# Mutating a nanobody against a HicB family antitoxin

The target was a type II toxin-antitoxin system HicB family antitoxin from Nocardiopsis, possibly a single domain of it.

Target sequence: MPPSETLRLTARIWPEEDGFVIQCVENGVTTEGDTYEEALKNIQEAVELYYEDEDVDFDLIHPEAAVVPFAIRLSA

Starting nanobody (VHH), numbered sequentially along the chain: QVQLVESGGGLVQAGDSLRLACAASGITKKIYQMGWFRQAPGKEREYIARINYSGDNTYYADSVKGRYTISRDNAKNTAYLQMNSLKPEDTANYYCAANTPGDYVRFGETPGYWGQGTQVTVSS

In silico complex, binder last:
């Protein structure tokens, strides 16, 4: 039996009042942690459980994609 | 549809212990987080404990830290709350709550699934 495939995914993480919220970009799975490190561990667990019951949509997975911040000016 | 059923509540004296259980049934998906809330008469609901799927990440409110221990048995889809050194202030209706990975909300605020509650009364 070959080993399980590793699926490379992207999370975005932001602080909230008393911790962090973290979301997997490719599937929308969201969780939290009291620390940055807890949030990272928690999203991995949550997404792994998610895919035990859900099919992977490979059309949404782009491992070579760049994440690039950019700025706009808002009209007043 | 997921159903959560609490058990183990009752009347005890201060200093006693109780163990609550929350059995999840009707499940076609994995339960990610499980936890406990309590509500005393005339008080707001208090978020008191949570455990992740693997059991290695837990939360306890300061009011119960050191006296309560949360655990789970994933083969039975059951969470447990061991309550030691009970005080009259612990008297409340205790609710189990849970979510799935696909339906996350911040657990301490609005968990996705709730039990009906089990009453714990601690007399002095």
């Amino acid at each position: 039996m070959p080993p399980s495939e590793t699926l490379r995914l992207t999370a975005r993480i932001w602080p909230e009042e008393d911790g962090f919220v973290i979301q997997c970009v490719e599937n929308g799975v969201t969780t939290e942690g009291d620390t940055y490190e807890e949030a990272l561990k928690n999203i991995q667990e949550a997404v792994e459980l998610y895919y035990e019951d859900e099919d992977v949509d490979f059309d949404l997975i782009h491992p070579e994609a760049a994440v690039v911040p950019f700025a706009i000016r808002l009209s007043a | 549809q997921v159903q959560l059923v609490e058990s183990g509540g009752g009347l005890v004296q201060a200093g006693d212990s109780l163990r609550l259980a929350c059995a999840a049934s009707g499940i076609t998906k994995k339960i990610y987080q499980m936890g406990w809330f309590r509500q005393a008469p005339g008080k707001e609901r208090e978020y008191i404990a949570r455990i992740n799927y693997s059991g290695d990440n837990t939360y306890y409110a300061d009011s119960v830290k050191g006296r309560y221990t949360i655990s789970r048995d994933n083969a039975k889809n059951t969470a447990y709350l061991q309550m030691n050194s009970l005080k009259p202030e612990d008297t409340a209706n205790y609710y189990c709550a849970a979510n799935t990975p696909g339906d996350y909300v911040r657990f301490g605020e609005t968990p996705g699934y709730w039990g009906q509650g089990t009453q714990v009364t601690v007399s002095s």

The structures and effects on binding described here were computed rather than measured, and are best read as a prediction model's plausible guesses.

## Round 1: S54->I + P101->G

Binder S54, in CDR2, hydrogen-bonded to target E45 through both backbone and side chain, while P101, in CDR3, rested against target L49 and Y50.

The variant ranked worse than the starting design, which remained the baseline. The model could not place it reliably. Isoleucine lacks serine's hydroxyl, and glycine gives up proline's packing surface and rigidity, so either loss could have been responsible.

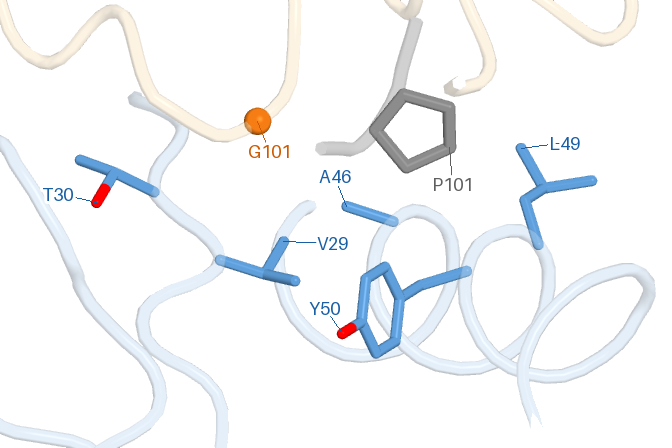
P101->G near target V29, L49 and Y50, with the old side chain in gray, the new residue in orange and target residues in blue. Only one of the repeated predictions is pictured each time, with dashes for its possible hydrogen bonds; some don't hold up in repeat predictions, and the text doesn't count them.

## Round 2: Y32->G + N52->Q

Binder Y32, in CDR1, hydrogen-bonded to target T31 and lay against T31, E45, A46 and L49, spanning a strand and a helix. Binder N52 hydrogen-bonded to target E45.

These mutations were predicted to be damaging, and no dependable binding mode emerged. Removing the tyrosine ring probably left a gap in the interface, although the longer glutamine may also have fitted poorly.

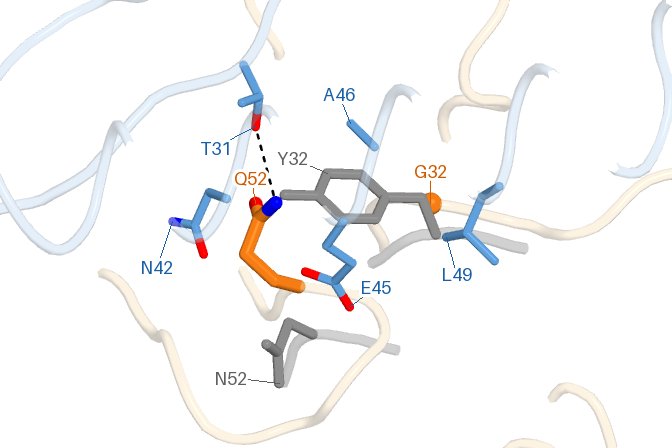
Y32->G + N52->Q with target T31, N42, E45, A46 and L49.

## Round 3: N52->G + N99->L

The amide of binder N52 sat against target E45, whereas N99, in CDR3, had no consistent partner on the target.

By the model, this design was less likely to bind. Its orientation was uncertain, but glycine could not have kept the side-chain hydrogen bond, and leucine might have disturbed the base of CDR3.

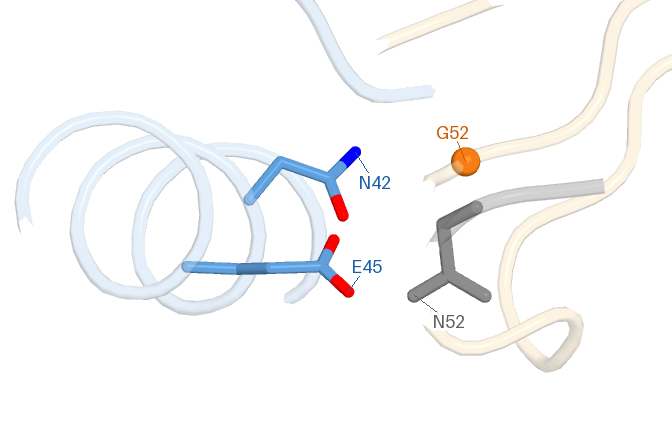
N52->G beside target N42 and E45.

## Round 4: D56->H + Y59->K

Both CDR2 residues were peripheral: binder D56 grazed target K41, and Y59 made no lasting contact.

The pair ranked better and became the baseline. Binder H56 had no stable partner and K59 only brushed target D34, while the salt bridge from binder R50 to target E32 and the hydrogen bond from binder N52 to target E45 disappeared. The contacts did not explain the gain. Removing an acid and adding a base may simply have suited this acidic surface.

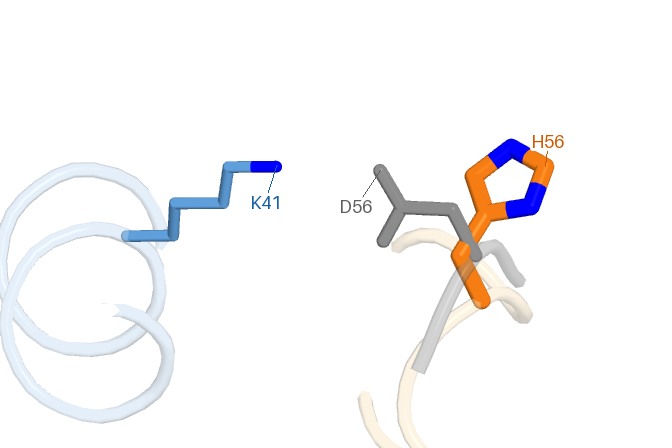
D56->H beside target K41.

## Round 5: Y53->F + Y104->R

In the new baseline, binder Y53 leaned on target helix residues E45 and L49, and binder Y104 lay over target strand residue T30.

This combination was predicted to be strongly advantageous and was carried forward. Binder F53 stayed on target L49. R104 lay along target G28 and hydrogen-bonded to the target's N27 backbone and Y50. Elsewhere, binder Q33 gained a hydrogen bond to target E32, R50 recovered its salt bridge, and P101 reached target V29. Arginine's reach and hydrogen-bond donors offered a plausible explanation, though its effect was not isolated.

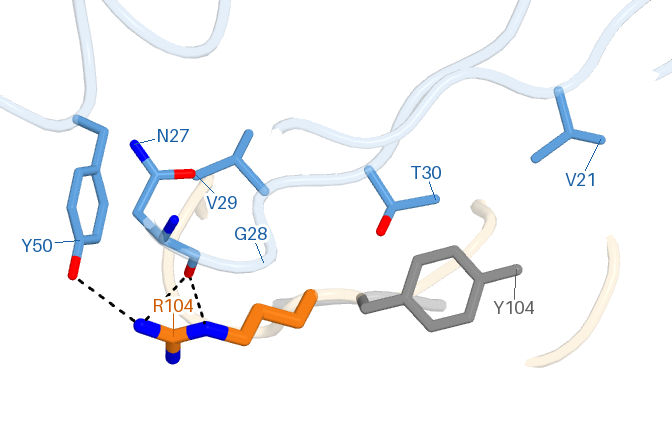
Y104->R among target N27, G28, V29, T30 and Y50.

## Round 6: I31->F + F107->R

Binder I31 made only glancing contact with target L49, and F107 had no persistent contact across the interface.

The design ranked far worse, with no convincing placement on the target. The old contacts gave little explanation. Perhaps these hydrophobic residues supported the nanobody's own loops in ways that a bulkier ring or a charge could not.

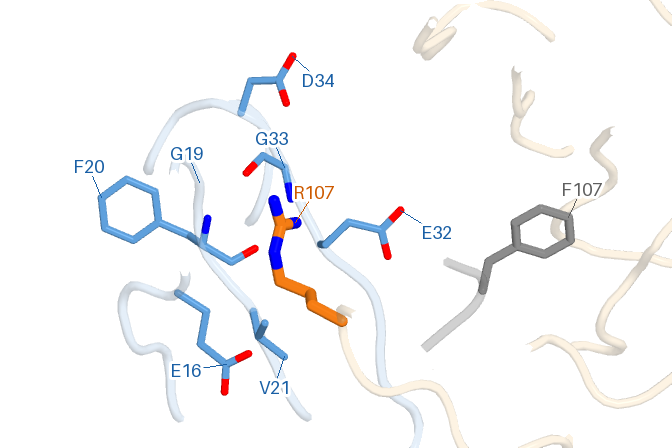
F107->R, with the variant superimposed on the baseline pose, near target E16, V21, E32 and D34.

## Round 7: F53->Y + P101->K

Binder F53 touched target L49, and P101 nestled against the hydrophobic patch of target V29, L49 and Y50.

Binding became much less likely, according to the model, which found no well-defined complex. Tyrosine had already been accommodated at binder position 53, so suspicion fell on lysine, a long, charged side chain replacing a compact ring on a nonpolar surface.

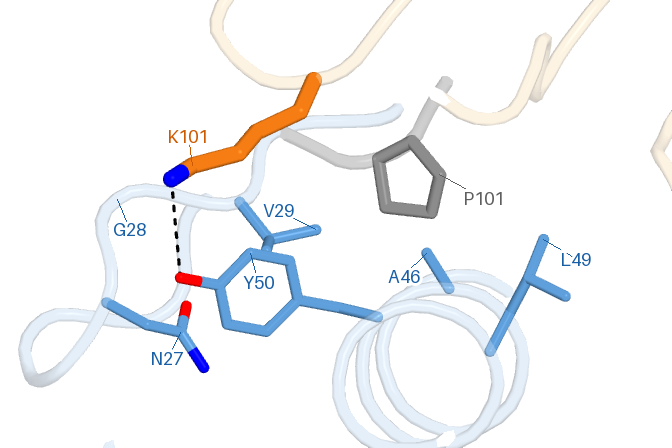
P101->K facing target V29, A46, L49 and Y50.

## Round 8: I31->Y + R106->L

Binder I31 skimmed target L49, while R106 formed a salt bridge with target E16 and lay across V21 and T30 on the target's strands.

The mutations were predicted to be severely damaging and left the binding geometry unresolved. Leucine could mimic arginine's aliphatic stem but not its charge, a likely cost. An aromatic residue at binder position 31 also remained suspect, as in round 6.

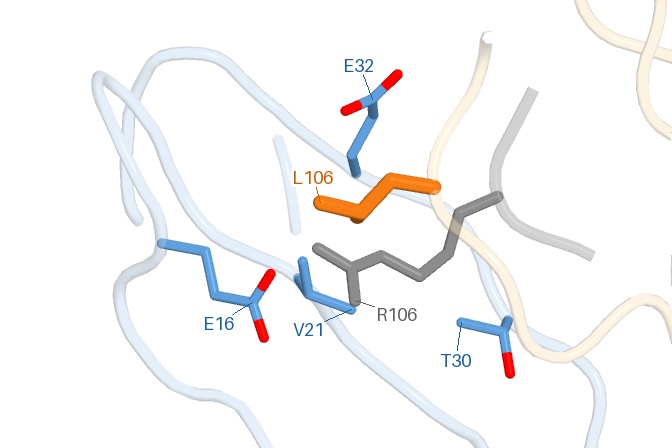
R106->L with target E16, V21, T30 and E32.

## Round 9: K30->R + Q33->Y

Binder K30 contacted target L49, formed salt bridges with target E52 and D53, and made a backbone hydrogen bond to D53. Binder Q33 hydrogen-bonded to target E32.

This variant ranked far below the baseline and could not be positioned with confidence. Since arginine preserved the charge, the trouble may have been shape: either its broad guanidinium or a tyrosine too bulky for the glutamine's site.

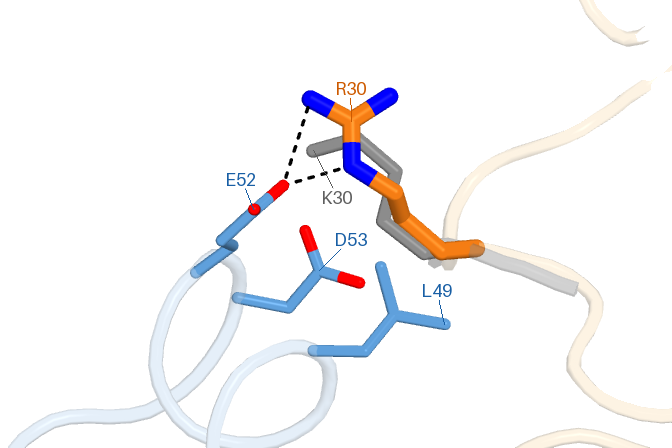
K30->R beside target L49, E52 and D53.

## Round 10: N57->T + P101->V

Binder N57 touched and hydrogen-bonded to target E38, and P101 covered target V29, L49 and Y50.

The model judged the result much less likely to bind and gave no trustworthy pose. Valine is hydrophobic but does not constrain the backbone as proline does, which may have mattered. The shorter threonine could equally have fallen short of target E38.

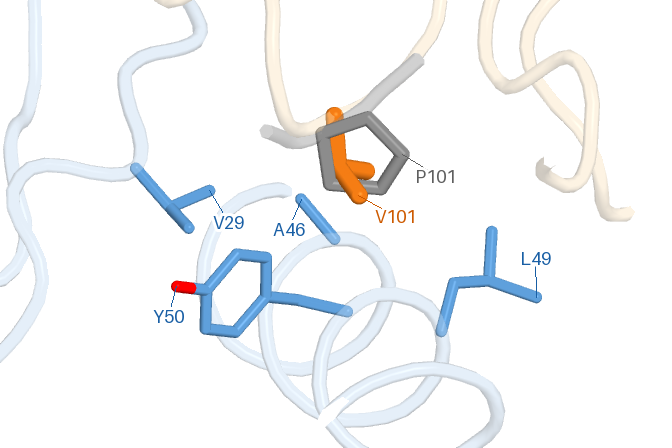
P101->V against target V29, A46, L49 and Y50.

## Round 11: N52->Q + S54->Y

Binder N52 was by now only loosely in touch with target N42 and E45, while S54 retained its backbone and side-chain hydrogen bonds to target E45.

The predicted damage was large. Q52 merely grazed target T31, E32 and N42, and Y54 lay on target L49 without serine's hydrogen bonds. Binder F53 lost target L49, Y32 lost its packing against target E45, and Q33 lost its bond to target E32. The new ring seemed to displace its neighbor while sacrificing a polar anchor.

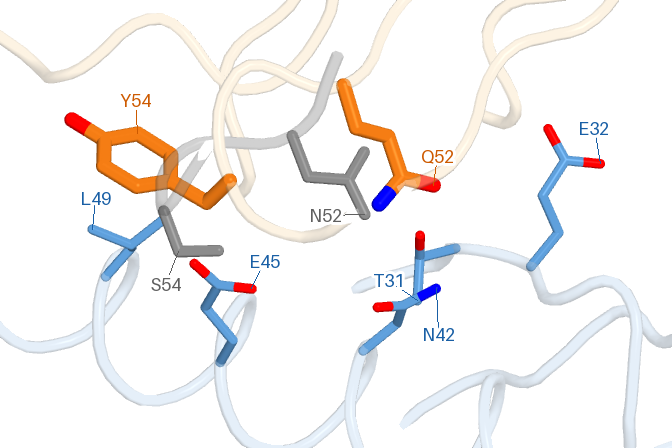
S54->Y + N52->Q with target T31, E32, N42, E45 and L49.

## Round 12: N52->T + F53->Y

Binder N52 sat at the fringe of target N42 and E45, next to F53, whose ring met target L49.

By the model, this design was more likely to bind, and it became the baseline. T52 hydrogen-bonded to target E45, and Y53 added a backbone hydrogen bond to that glutamate while keeping target L49. Binder N57 traded its bond to target E38 for packing against target N42. A short hydroxyl side chain may have let CDR2 settle around the carboxylate, although neither mutation was tested alone.

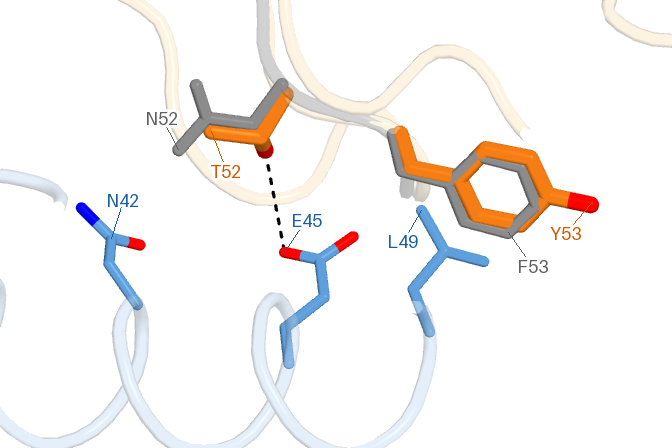
F53->Y + N52->T beside target N42, E45 and L49.

## Round 13: K29->S + G102->V

Binder K29 ran alongside target D53 and formed a salt bridge with target E54. Binder G102 lightly touched target Y50.

The pair ranked much worse. S29 scarcely reached target D53, while V102 pressed against target Y50 and E54. Binder R106 gained packing against target E16, but K30 lost its bridge to target D53, and Q33 and R50 lost their bonds to target E32. The added packing apparently could not repay the lost polar interactions.

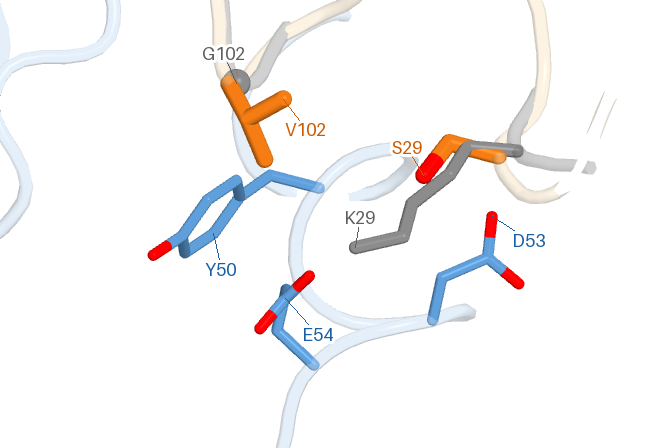
K29->S + G102->V near target Y50, D53 and E54.

## Round 14: T52->A + Y53->W

Binder T52 and the backbone of Y53 both hydrogen-bonded to target E45, with the tyrosine ring on target L49.

These changes were predicted to be highly damaging. A52 hardly contacted target E45, and W53 kept target L49 but not the backbone bond. Binder N57 lost its packing against target N42, though K30 gained some against target E52. The missing hydroxyl, the larger indole or both probably loosened CDR2's fit to the helix.

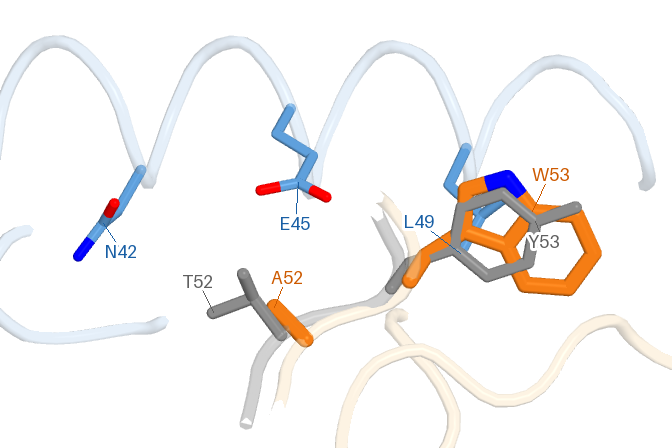
Y53->W + T52->A with target N42, E45 and L49.

## Round 15: Y32->L + R104->H

Binder Y32 sat among target T31, E45, A46 and L49, hydrogen-bonding to the target's T31 and N42 backbone. Binder R104 linked target N27, G28 and Y50.

The model made this variant far less likely to bind. L32 retained only target A46 and L49, while H104 bonded to the target's G28 backbone and contacted its G28 and V29. Binder K59 gained a salt bridge to target D18, but binder K30, Q33 and Y53 each lost a polar interaction. Both replacements were probably too short to span their sites.

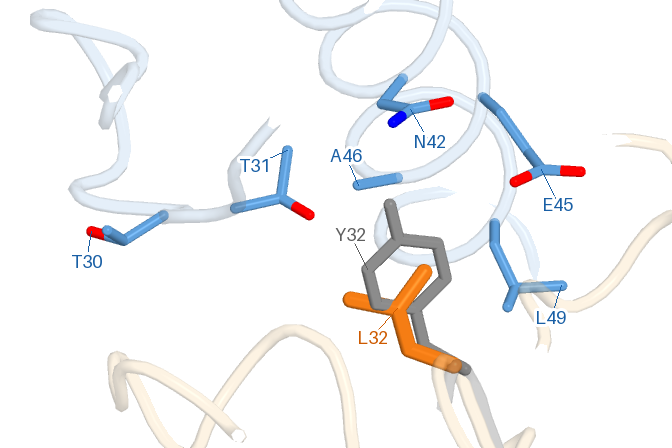
Y32->L among target T31, N42, E45, A46 and L49.

## Round 16: Y32->N + T52->I

Binder Y32 bridged the target's T31 strand and the neighboring helix, and T52 offered its hydroxyl to target E45.

The design ranked worse. N32 only skimmed target A46 and L49, I52 contacted target N42 and E45 without hydrogen bonding, and binder Q33 lost its bond to target E32. Asparagine presumably underfilled the tyrosine's site, and isoleucine offered threonine's branching without its donor.

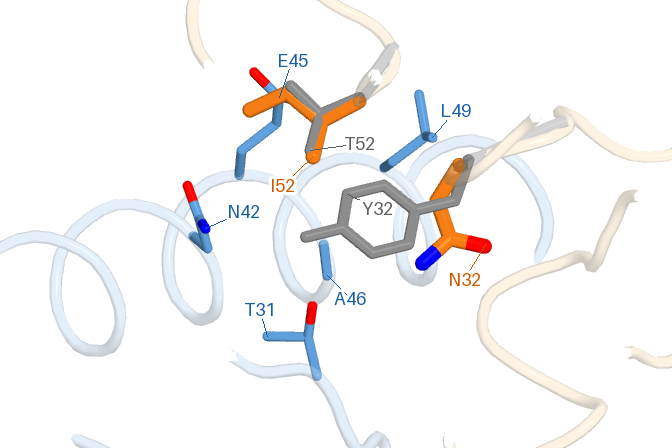
Y32->N + T52->I with target T31, N42, E45, A46 and L49.

## Round 17: N57->Y + R106->N

Binder N57 touched and hydrogen-bonded to target N42, while R106 paired with target E16 and rested on target V21.

A heavy penalty was predicted. Y57 spread over target E32, G33, D34, E38 and N42 and hydrogen-bonded to D34. However, N106 was almost out of reach of target E16 and V21, and binder Q33 lost its bond to target E32. Together with round 8, this suggested that the arginine mattered more than extra contact area elsewhere.

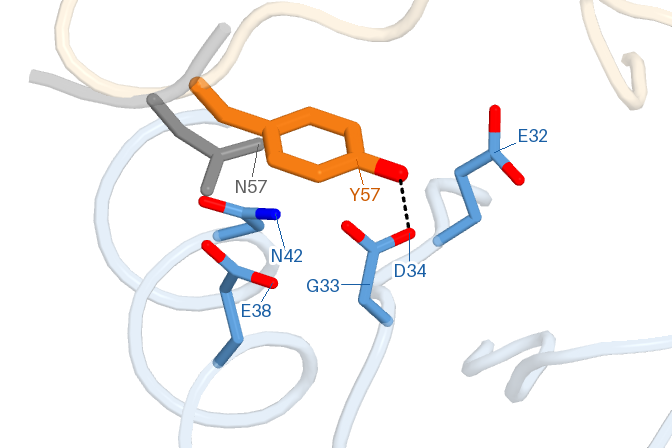
N57->Y near target E32, G33, D34, E38 and N42.

## Round 18: K30->D + Y32->K

Binder K30 engaged the target's acidic E52 and D53, and Y32 filled the space between target T31, A46 and L49.

This variant ranked far worse, and the model settled on no credible arrangement. Aspartate would have faced like charges, and lysine would have brought a charge into a partly nonpolar site. Either could have accounted for the result.

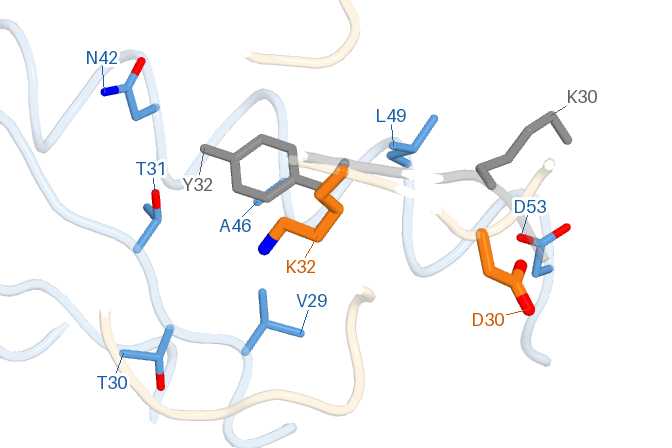
Y32->K + K30->D, with the variant superimposed on the baseline pose, near target T31, N42, A46, L49 and D53.

## Round 19: K59->Y + R104->S

In this baseline, binder K59 formed a salt bridge with target D34. Binder R104 lay along target G28, bonded to the target's N27 backbone and Y50.

Predicted binding became much less likely. Y59 found no regular partner, and S104 only hydrogen-bonded to the target's G28 backbone. Target E32 switched from binder Q33 and R50 to binder R106 and the F107 backbone, while P101 lost target V29. Giving up both positive charges, along with arginine's reach, was the probable cause.

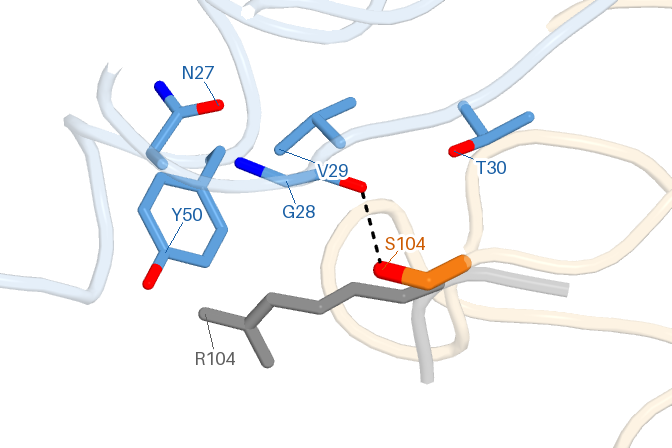
R104->S among target N27, G28, V29, T30 and Y50.

## The final design

The best design came from round 12 and ranked far better than the start. It carried N52->T + D56->H + Y59->K + Y104->R, with position 53 back at its original tyrosine.

Final sequence: QVQLVESGGGLVQAGDSLRLACAASGITKKIYQMGWFRQAPGKEREYIARITYSGHNTKYADSVKGRYTISRDNAKNTAYLQMNSLKPEDTANYYCAANTPGDRVRFGETPGYWGQGTQVTVSS

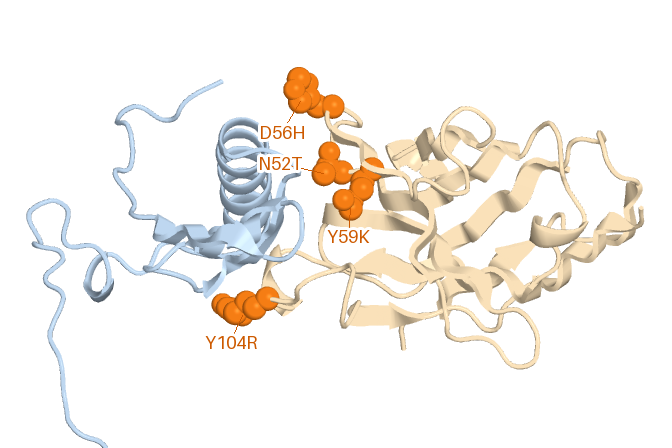
The final complex, with the target in pale blue, the binder in pale orange and side chains that differ from the start as orange spheres.

## What this target wanted from a binder

The predictions favored long, basic side chains around an acidic surface: binder K29 at target E54, K30 at target E52 and D53, R50 at target E32, K59 at target D34, and R106 at target E16. They also favored arginine at binder position 104, reaching the target's N27 backbone and Y50. Because mutations came in pairs, these individual preferences remained inferences.

At the center, the favored design kept binder Y32 between strand and helix, Y53 on target L49 (phenylalanine was also accommodated), and P101 on the hydrophobic patch. Small hydroxyl residues at binder positions 52 and 54 held target E45, while the amides of binder Q33 and N57 met target E32 and N42.

The predictions argued against designs that removed or reversed the positive charges, replaced binder Y32 or P101, or crowded binder positions 52 to 54 with larger side chains. Variants with an aromatic residue at binder position 31 also fared poorly. Extra packing was not favored when it came at the expense of salt bridges and hydrogen bonds.